User: The target is an OsmC family peroxiredoxin from Streptomyces: MPTRKVHVHDNGRLARVIDAGPHGLLADEPDPIGTDTGPTPVELLLAGLGACTSMTVRMYAERKGWDLTGIEVSARTAGRDGSRERIVKEVELSGRLDQQQLDGLAAIADLCPVQRMLGDTVDVRTHVTVRPAAVAAV

The starting design is a 71-residue minibinder: SNALYQRYFDLLFEFALAEEAGDKAAARRAKRKMRRVARKIQAAGPDTESGKLLQLFGAFNPQLFDEIMND

In silico complex, binder last:
Amino acid sequence: MPTRKVHVHDNGRLARVIDAGPHGLLADEPDPIGTDTGPTPVELLLAGLGACTSMTVRMYAERKGWDLTGIEVSARTAGRDGSRERIVKEVELSGRLDQQQLDGLAAIADLCPVQRMLGDTVDVRTHVTVRPAAVAAV
Amino acid sequence: SNALYQRYFDLLFEFALAEEAGDKAAARRAKRKMRRVARKIQAAGPDTESGKLLQLFGAFNPQLFDEIMND
Repeated sequence: MPTRKVHVHDNGRLARVIDAGPHGLLADEPDPIGTDTGPTPVELLLAGLGACTSMTVRMYAERKGWDLTGIEVSARTAGRDGSRERIVKEVELSGRLDQQQLDGLAAIADLCPVQRMLGDTVDVRTHVTVRPAAVAAV
Repeated sequence: SNALYQRYFDLLFEFALAEEAGDKAAARRAKRKMRRVARKIQAAGPDTESGKLLQLFGAFNPQLFDEIMND
């Protein structure tokens, strides 16, 4: 399958202009190392992982016809586990979902293709919770 | 009709739960069942509803699809 090439252009010091197909992004580092004009490279990685996780959960819940009304994903680095960098994903779900559906979506969240590309080189931990909004009765 | 793809998709959840539990034998069994169903979908043709859905799955998650078909 063809993938779109990503181009990264120099824009003085550490600021970068990124072309992902027709879409523009910025990257930088915070002061004083950079000028804080965009996310760091690590933050862009976390954003890609989070977006992929959210898309995967949404697509699979829709395929099942499950009542998933909202998804919020945050991702952060969490130190190292031995030689591996640790990333924690927090996934917050809304909708009328029973426990079996929640367990299934939690497992599905770890099948996102970006996370699978990382493989064993990064220790990704996923924690799934349900918002206080309506939870399906069992 | 997408009944074969629905079976494939149910097995995907079985696989995901097995991997989460660290149950390698159950995960391998689920992958073998998925491969068998995927081959039936392919034999029915790429223009069937299940065939189109399987192609979309393979495009979205190509590494997992390769594992299923070639493991």

Where do they meet?

Reply: The site is mostly helical, with one target stretch running from Thr56 to Trp66 and another from Asp103 to Arg116. The binder faces it with helices 1, 3 and 4. All structures and binding outcomes here are computed rather than measured.

User: The first swap is Phe13Asn in binder helix 1, where the ring touches target Tyr60, Lys64, Trp66, Gly104 and Ile108. True or false: this mutant would outperform the start.

Reply: False, it is predicted to underperform, so the start remains the running best. No reliable bound structure emerges. A small polar amide is probably a poor match for this largely hydrophobic patch.

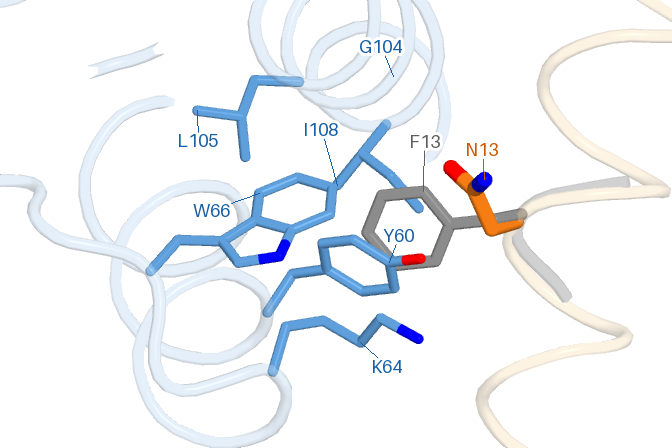
Phe13Asn near target Tyr60, Trp66 and Ile108, with the old side chain gray, the new one orange and target residues blue. The close-ups each come from a single predicted structure, whose polar contacts are dashed; the text follows the consensus of the predictions, so the two can differ.

User: Binder Phe9 lies against target Tyr60, Arg63 and Lys64, and binder Phe60, in helix 3, against target Thr56, Met59 and Pro113. Does a mutant with Phe9Ser and Phe60Ile lose affinity?

Reply: Yes, predicted affinity falls sharply, and neither swap is kept. The mutant cannot be placed with confidence. Removing both rings probably costs packing, but the blame cannot be divided between them.

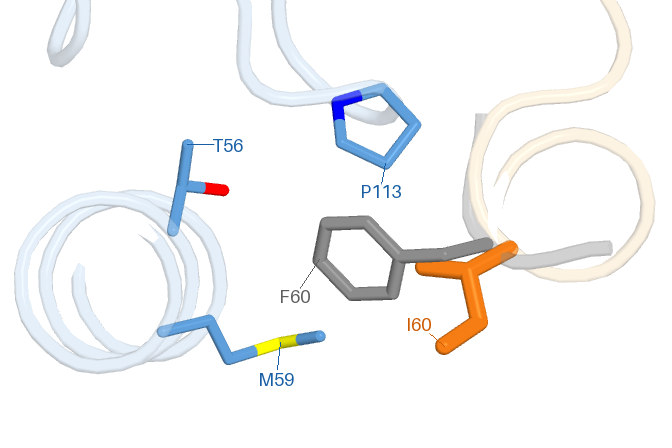
Phe60Ile overlaid on the earlier pose, beside target Thr56, Met59 and Pro113.

User: Phe13Val replaces the ring beside target Tyr60 and Trp66, and Gln63Leu changes a helix 4 residue touching target Arg116. How does this pair compare with the running best?

Reply: It falls far short in predicted affinity and is dropped. Its contacts are uncertain. Valine is short and favors helices poorly, which may matter, though the other swap could also contribute.

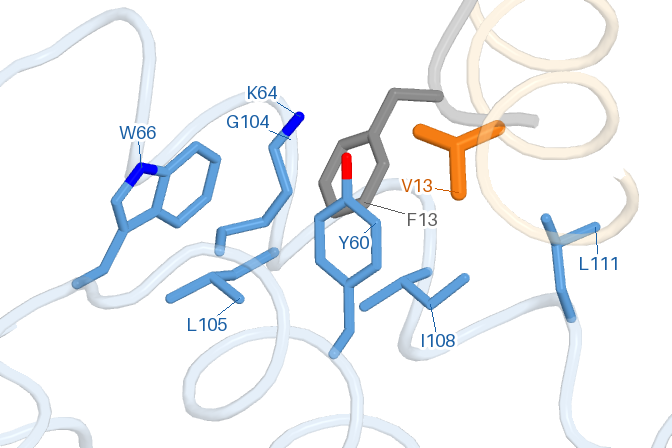
Phe13Val among target Tyr60, Trp66, Gly104 and Ile108.

User: In the model, does Phe60Val alone, replacing the ring against target Thr56, Met59 and Pro113, tighten or loosen the complex?

Reply: It loosens the modelled complex greatly, so phenylalanine stays. There is no dependable structure to inspect, but this isolated swap suggests that the patch needs a side chain with more reach and surface than valine.

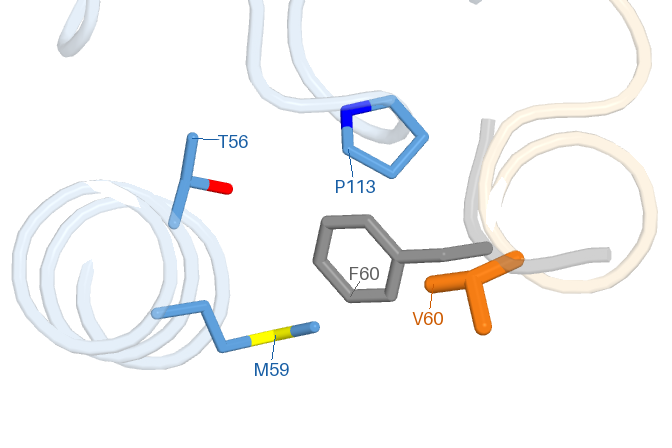
Phe60Val superimposed on the earlier pose, with target Thr56, Met59 and Pro113.

User: Glu19 in binder helix 1 forms a salt bridge with target Arg116. True or false: Glu19Asn would outperform the running best.

Reply: False, the two are predicted to tie, and glutamate stays. Asparagine only grazes target Leu111 and Arg116. Binder Asn61, in a loop, also trades its contacts with target Leu111 and Pro113 for a hydrogen bond to target Tyr60. The salt bridge seems dispensable, unless that rearrangement compensates.

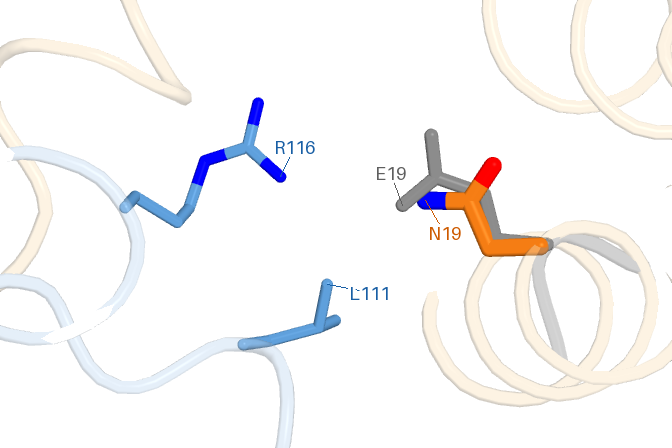
Glu19Asn beside target Leu111 and Arg116.

User: Phe60Tyr adds a hydroxyl to the binder ring resting on target Thr56, Met59 and Pro113. Does this mutant lose affinity?

Reply: No, it gains predicted affinity and becomes the running best. The ring still meets target Met59 and Pro113, and the tyrosine hydrogen-bonds to target Thr56. Binder Ala59 also picks up a contact with target Met1. The likely benefit is a partner for the polar threonine without loss of aromatic packing.

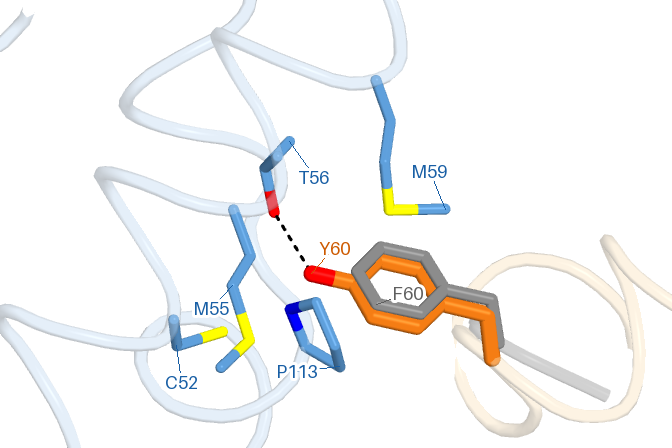
Phe60Tyr with target Cys52, Met55, Thr56, Met59 and Pro113.

User: How does Phe9Leu, replacing the helix 1 ring against target Tyr60, Arg63 and Lys64, compare with the running best?

Reply: It is predicted to outperform it by a wide margin and is carried forward. Leucine touches the same residues. Elsewhere, binder Phe13 reaches target Leu105, binder Phe57 meets target Tyr60, and binder Glu20 no longer sits close to the like charge of target Asp110. A smaller hydrophobic side chain may let the helices settle together more comfortably.

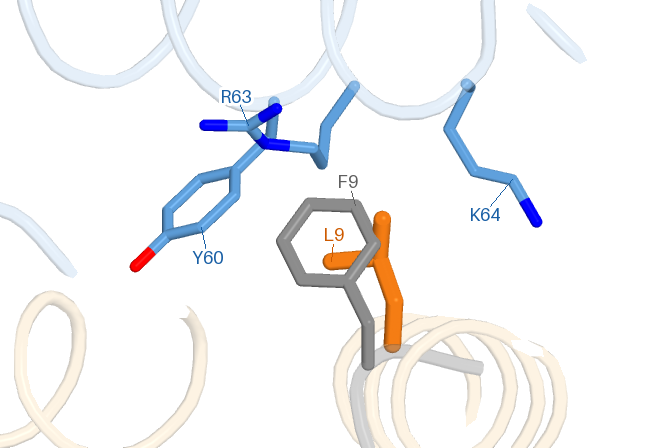
Phe9Leu against target Tyr60, Arg63 and Lys64.

User: Ala59 in binder helix 3 just brushes target Met1. Does Ala59Ile tighten or loosen the modelled complex?

Reply: It loosens it greatly in the prediction, so alanine stays. No trustworthy arrangement emerges. A bulky branched residue might crowd the interface or disturb the helix, but the faint original contact does not explain so large an effect.

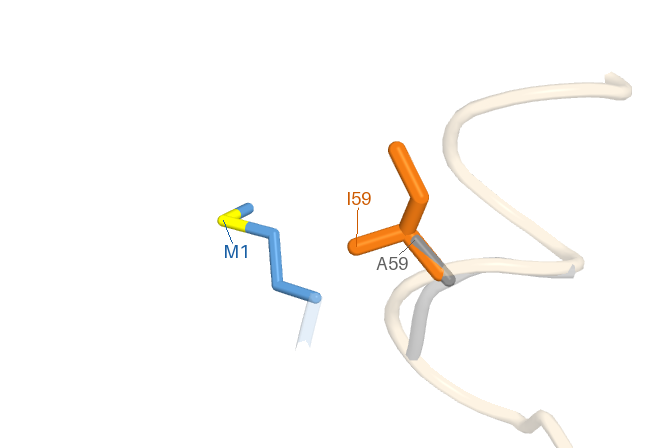
Ala59Ile laid onto the earlier pose, near target Met1.

User: Leu64 in binder helix 4 leans on target Arg116. True or false: Leu64Asp would outperform the running best.

Reply: False, it is expected to underperform badly and is discarded. Its placement is unresolved. Although aspartate could in principle pair with arginine, leucine probably provides nonpolar packing that a short charged group cannot replace.

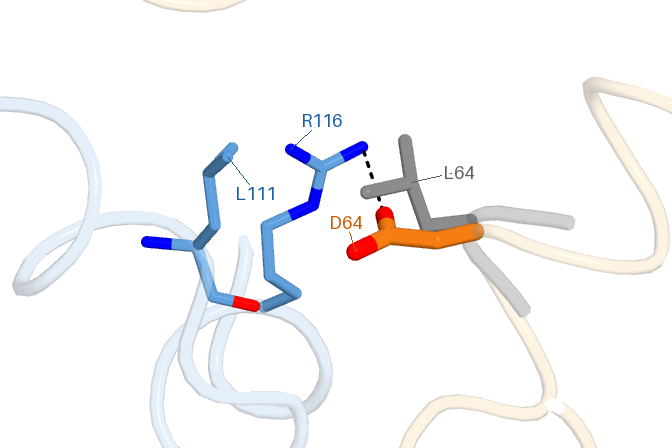
Leu64Asp near target Leu111 and Arg116.

User: Leu17 in binder helix 1 touches target Asp103 and Ala107, while Glu67 in helix 4 forms a salt bridge with target Arg116. Does combining Leu17His and Glu67Tyr lose affinity?

Reply: Yes, much of the computed affinity is lost, and both swaps are dropped. The model settles on no convincing complex. Poorer packing by histidine or an awkward fit for tyrosine could be responsible, and this mutant cannot separate them.

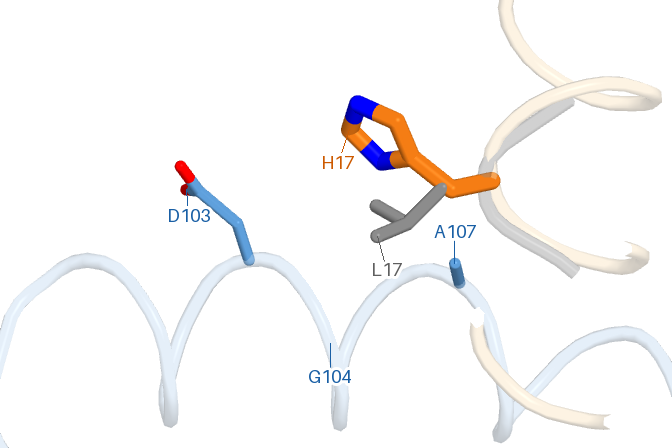
Leu17His overlaid on the earlier pose, with target Asp103, Gly104 and Ala107.

User: Asp10 in binder helix 1 makes a salt bridge with target Lys64. How does Asp10Glu compare with the running best?

Reply: Its predicted affinity falls far short, so aspartate stays. The new contacts cannot be read reliably. Since the charge is unchanged, the extra length may spoil the geometry, though that is a tentative explanation for such a large loss.

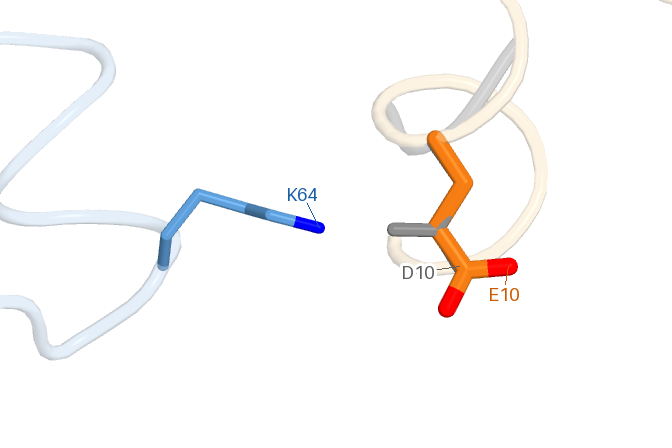
Asp10Glu superimposed on the earlier pose, beside target Lys64.

User: Phe15 in binder helix 1 rests on target Leu111. In the model, does Phe15Ala tighten or loosen the complex?

Reply: It loosens the modelled complex severely and is not kept. The bound arrangement is uncertain, but a methyl group probably leaves bare the hydrophobic surface that the ring covers.

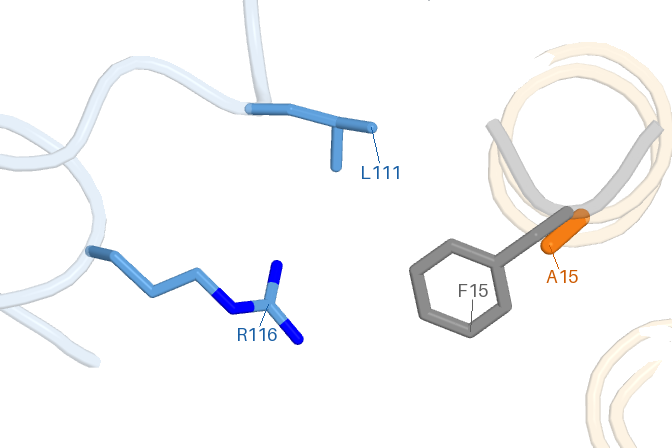
Phe15Ala laid onto the earlier pose, near target Leu111 and Arg116.

User: Glu20 in binder helix 1 currently touches target Ala107. True or false: Glu20Arg would outperform the running best.

Reply: True, it is predicted to bind far better and becomes the running best. Arginine lies along target Ala106 and Ala107, forms a salt bridge with target Asp110 and hydrogen-bonds to the backbone of target Thr126. Offering a positive charge to that aspartate is the likely advantage.

Other contacts shift too. Binder Gln6 hydrogen-bonds to target Lys64, the backbone of binder Leu9 bonds to target Tyr60, and binder Leu17 meets target Gly104. Binder Phe13 loses touch with target Lys64, Leu105 and Ile108.

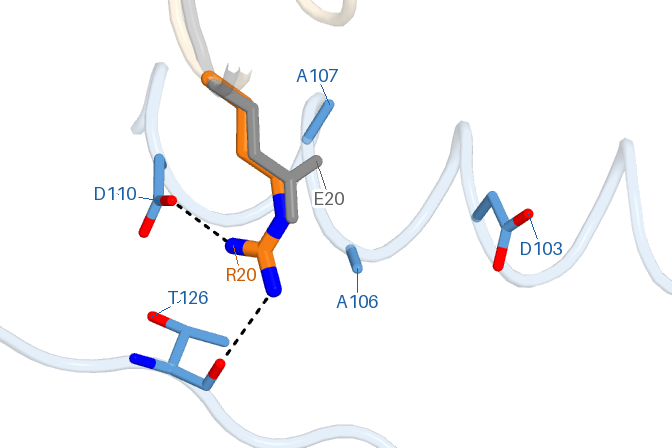
Glu20Arg with target Ala106, Ala107, Asp110 and Thr126.

User: Binder Phe13 now touches target Tyr60, Trp66 and Gly104. The binder's own Tyr60 sits against target Thr56, Met59 and Pro113, hydrogen-bonding to Thr56 and the backbone of Cys52. Does Phe13Leu with Tyr60Trp lose affinity?

Reply: No, predicted affinity rises, and both swaps are carried forward. Binder Leu13 contacts target Gly104 and Ile108, while binder Leu17 leaves that glycine. Binder Trp60 keeps target Met59, Pro113 and a hydrogen bond to Thr56, and also reaches Met55. The broader ring may cover the methionines better while leucine keeps its own patch nonpolar, but neither swap can be credited alone.

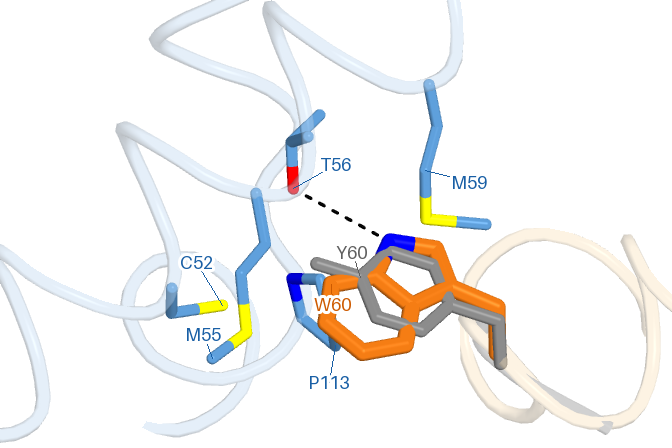
Tyr60Trp among target Cys52, Met55, Thr56, Met59 and Pro113.

User: How does Glu67Ala, which removes the helix 4 salt bridge to target Arg116, compare with the running best?

Reply: It matches it closely in predicted affinity, so glutamate stays. Alanine makes no lasting contact with the target. The bridge may add little because binder Glu19 can pair with the same arginine.

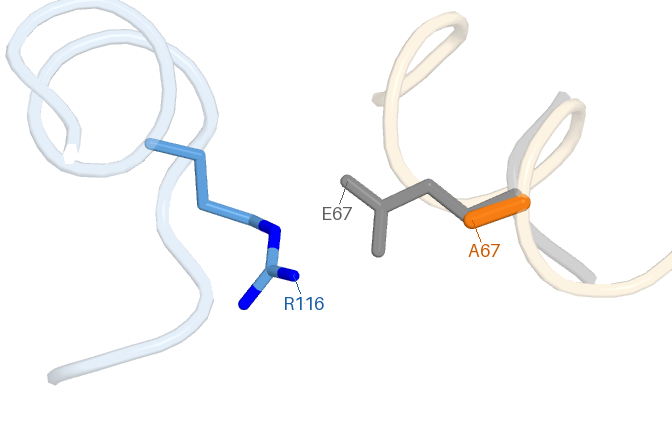
Glu67Ala beside target Arg116.

User: Binder Leu9 touches target Tyr60, Arg63 and Lys64, and binder Phe15 touches target Leu111. Do Leu9Phe and Phe15Trp together tighten or loosen the modelled complex?

Reply: They loosen it greatly in the prediction, and neither is kept. Both new rings retain the old partners. Binder Leu13 gains contact with target Tyr60 and Trp66, and binder Trp60 with target Thr56. However, binder Gln6 loses its hydrogen bonds to target Arg63 and Lys64, and binder Ala16 leaves target Ile108. The extra bulk may displace helix 1. That fits the earlier preference for leucine at binder position 9, although the tryptophan could share the blame.

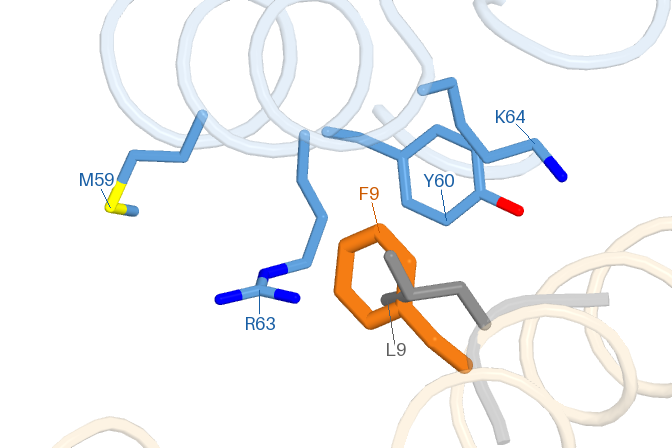
Leu9Phe near target Met59, Tyr60, Arg63 and Lys64.

User: Which design is best overall?

Reply: The one carrying Phe9Leu, Phe13Leu, Glu20Arg and Phe60Trp, the last by way of tyrosine. It is predicted to bind far better than the start, with a confidently modelled interface.

Its sequence is: SNALYQRYLDLLLEFALAERAGDKAAARRAKRKMRRVARKIQAAGPDTESGKLLQLFGAWNPQLFDEIMND

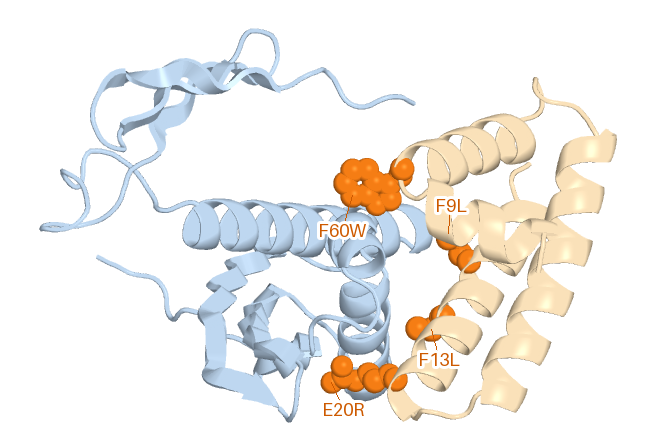
The whole final complex, with the target pale blue, the binder pale orange and side chains that differ from the start as orange spheres.

User: What does this target want from a binder?

Reply: The predictions favor a hydrophobic face on binder helix 1, laid across target Tyr60, Ile108 and Leu111. That means leucine over phenylalanine at binder position 9, leucine or phenylalanine at 13, and phenylalanine at 15. Binder Leu12 and Ala16 also belong to this face, though no swap tests them. At binder position 60, the preference is for a large aromatic that can cover target Met59 and Pro113 while hydrogen-bonding to Thr56.

Around this core, the predictions favor binder Arg20 opposite target Asp110, binder Asp10 opposite target Lys64, and binder Leu64 against target Arg116. The salt bridges from binder Glu19 and Glu67 each appear dispensable when removed singly.

In the binder, they argue against asparagine at 13, alanine at 15, valine at 60, isoleucine at 59, aspartate at 64 and even the conservative change to glutamate at 10.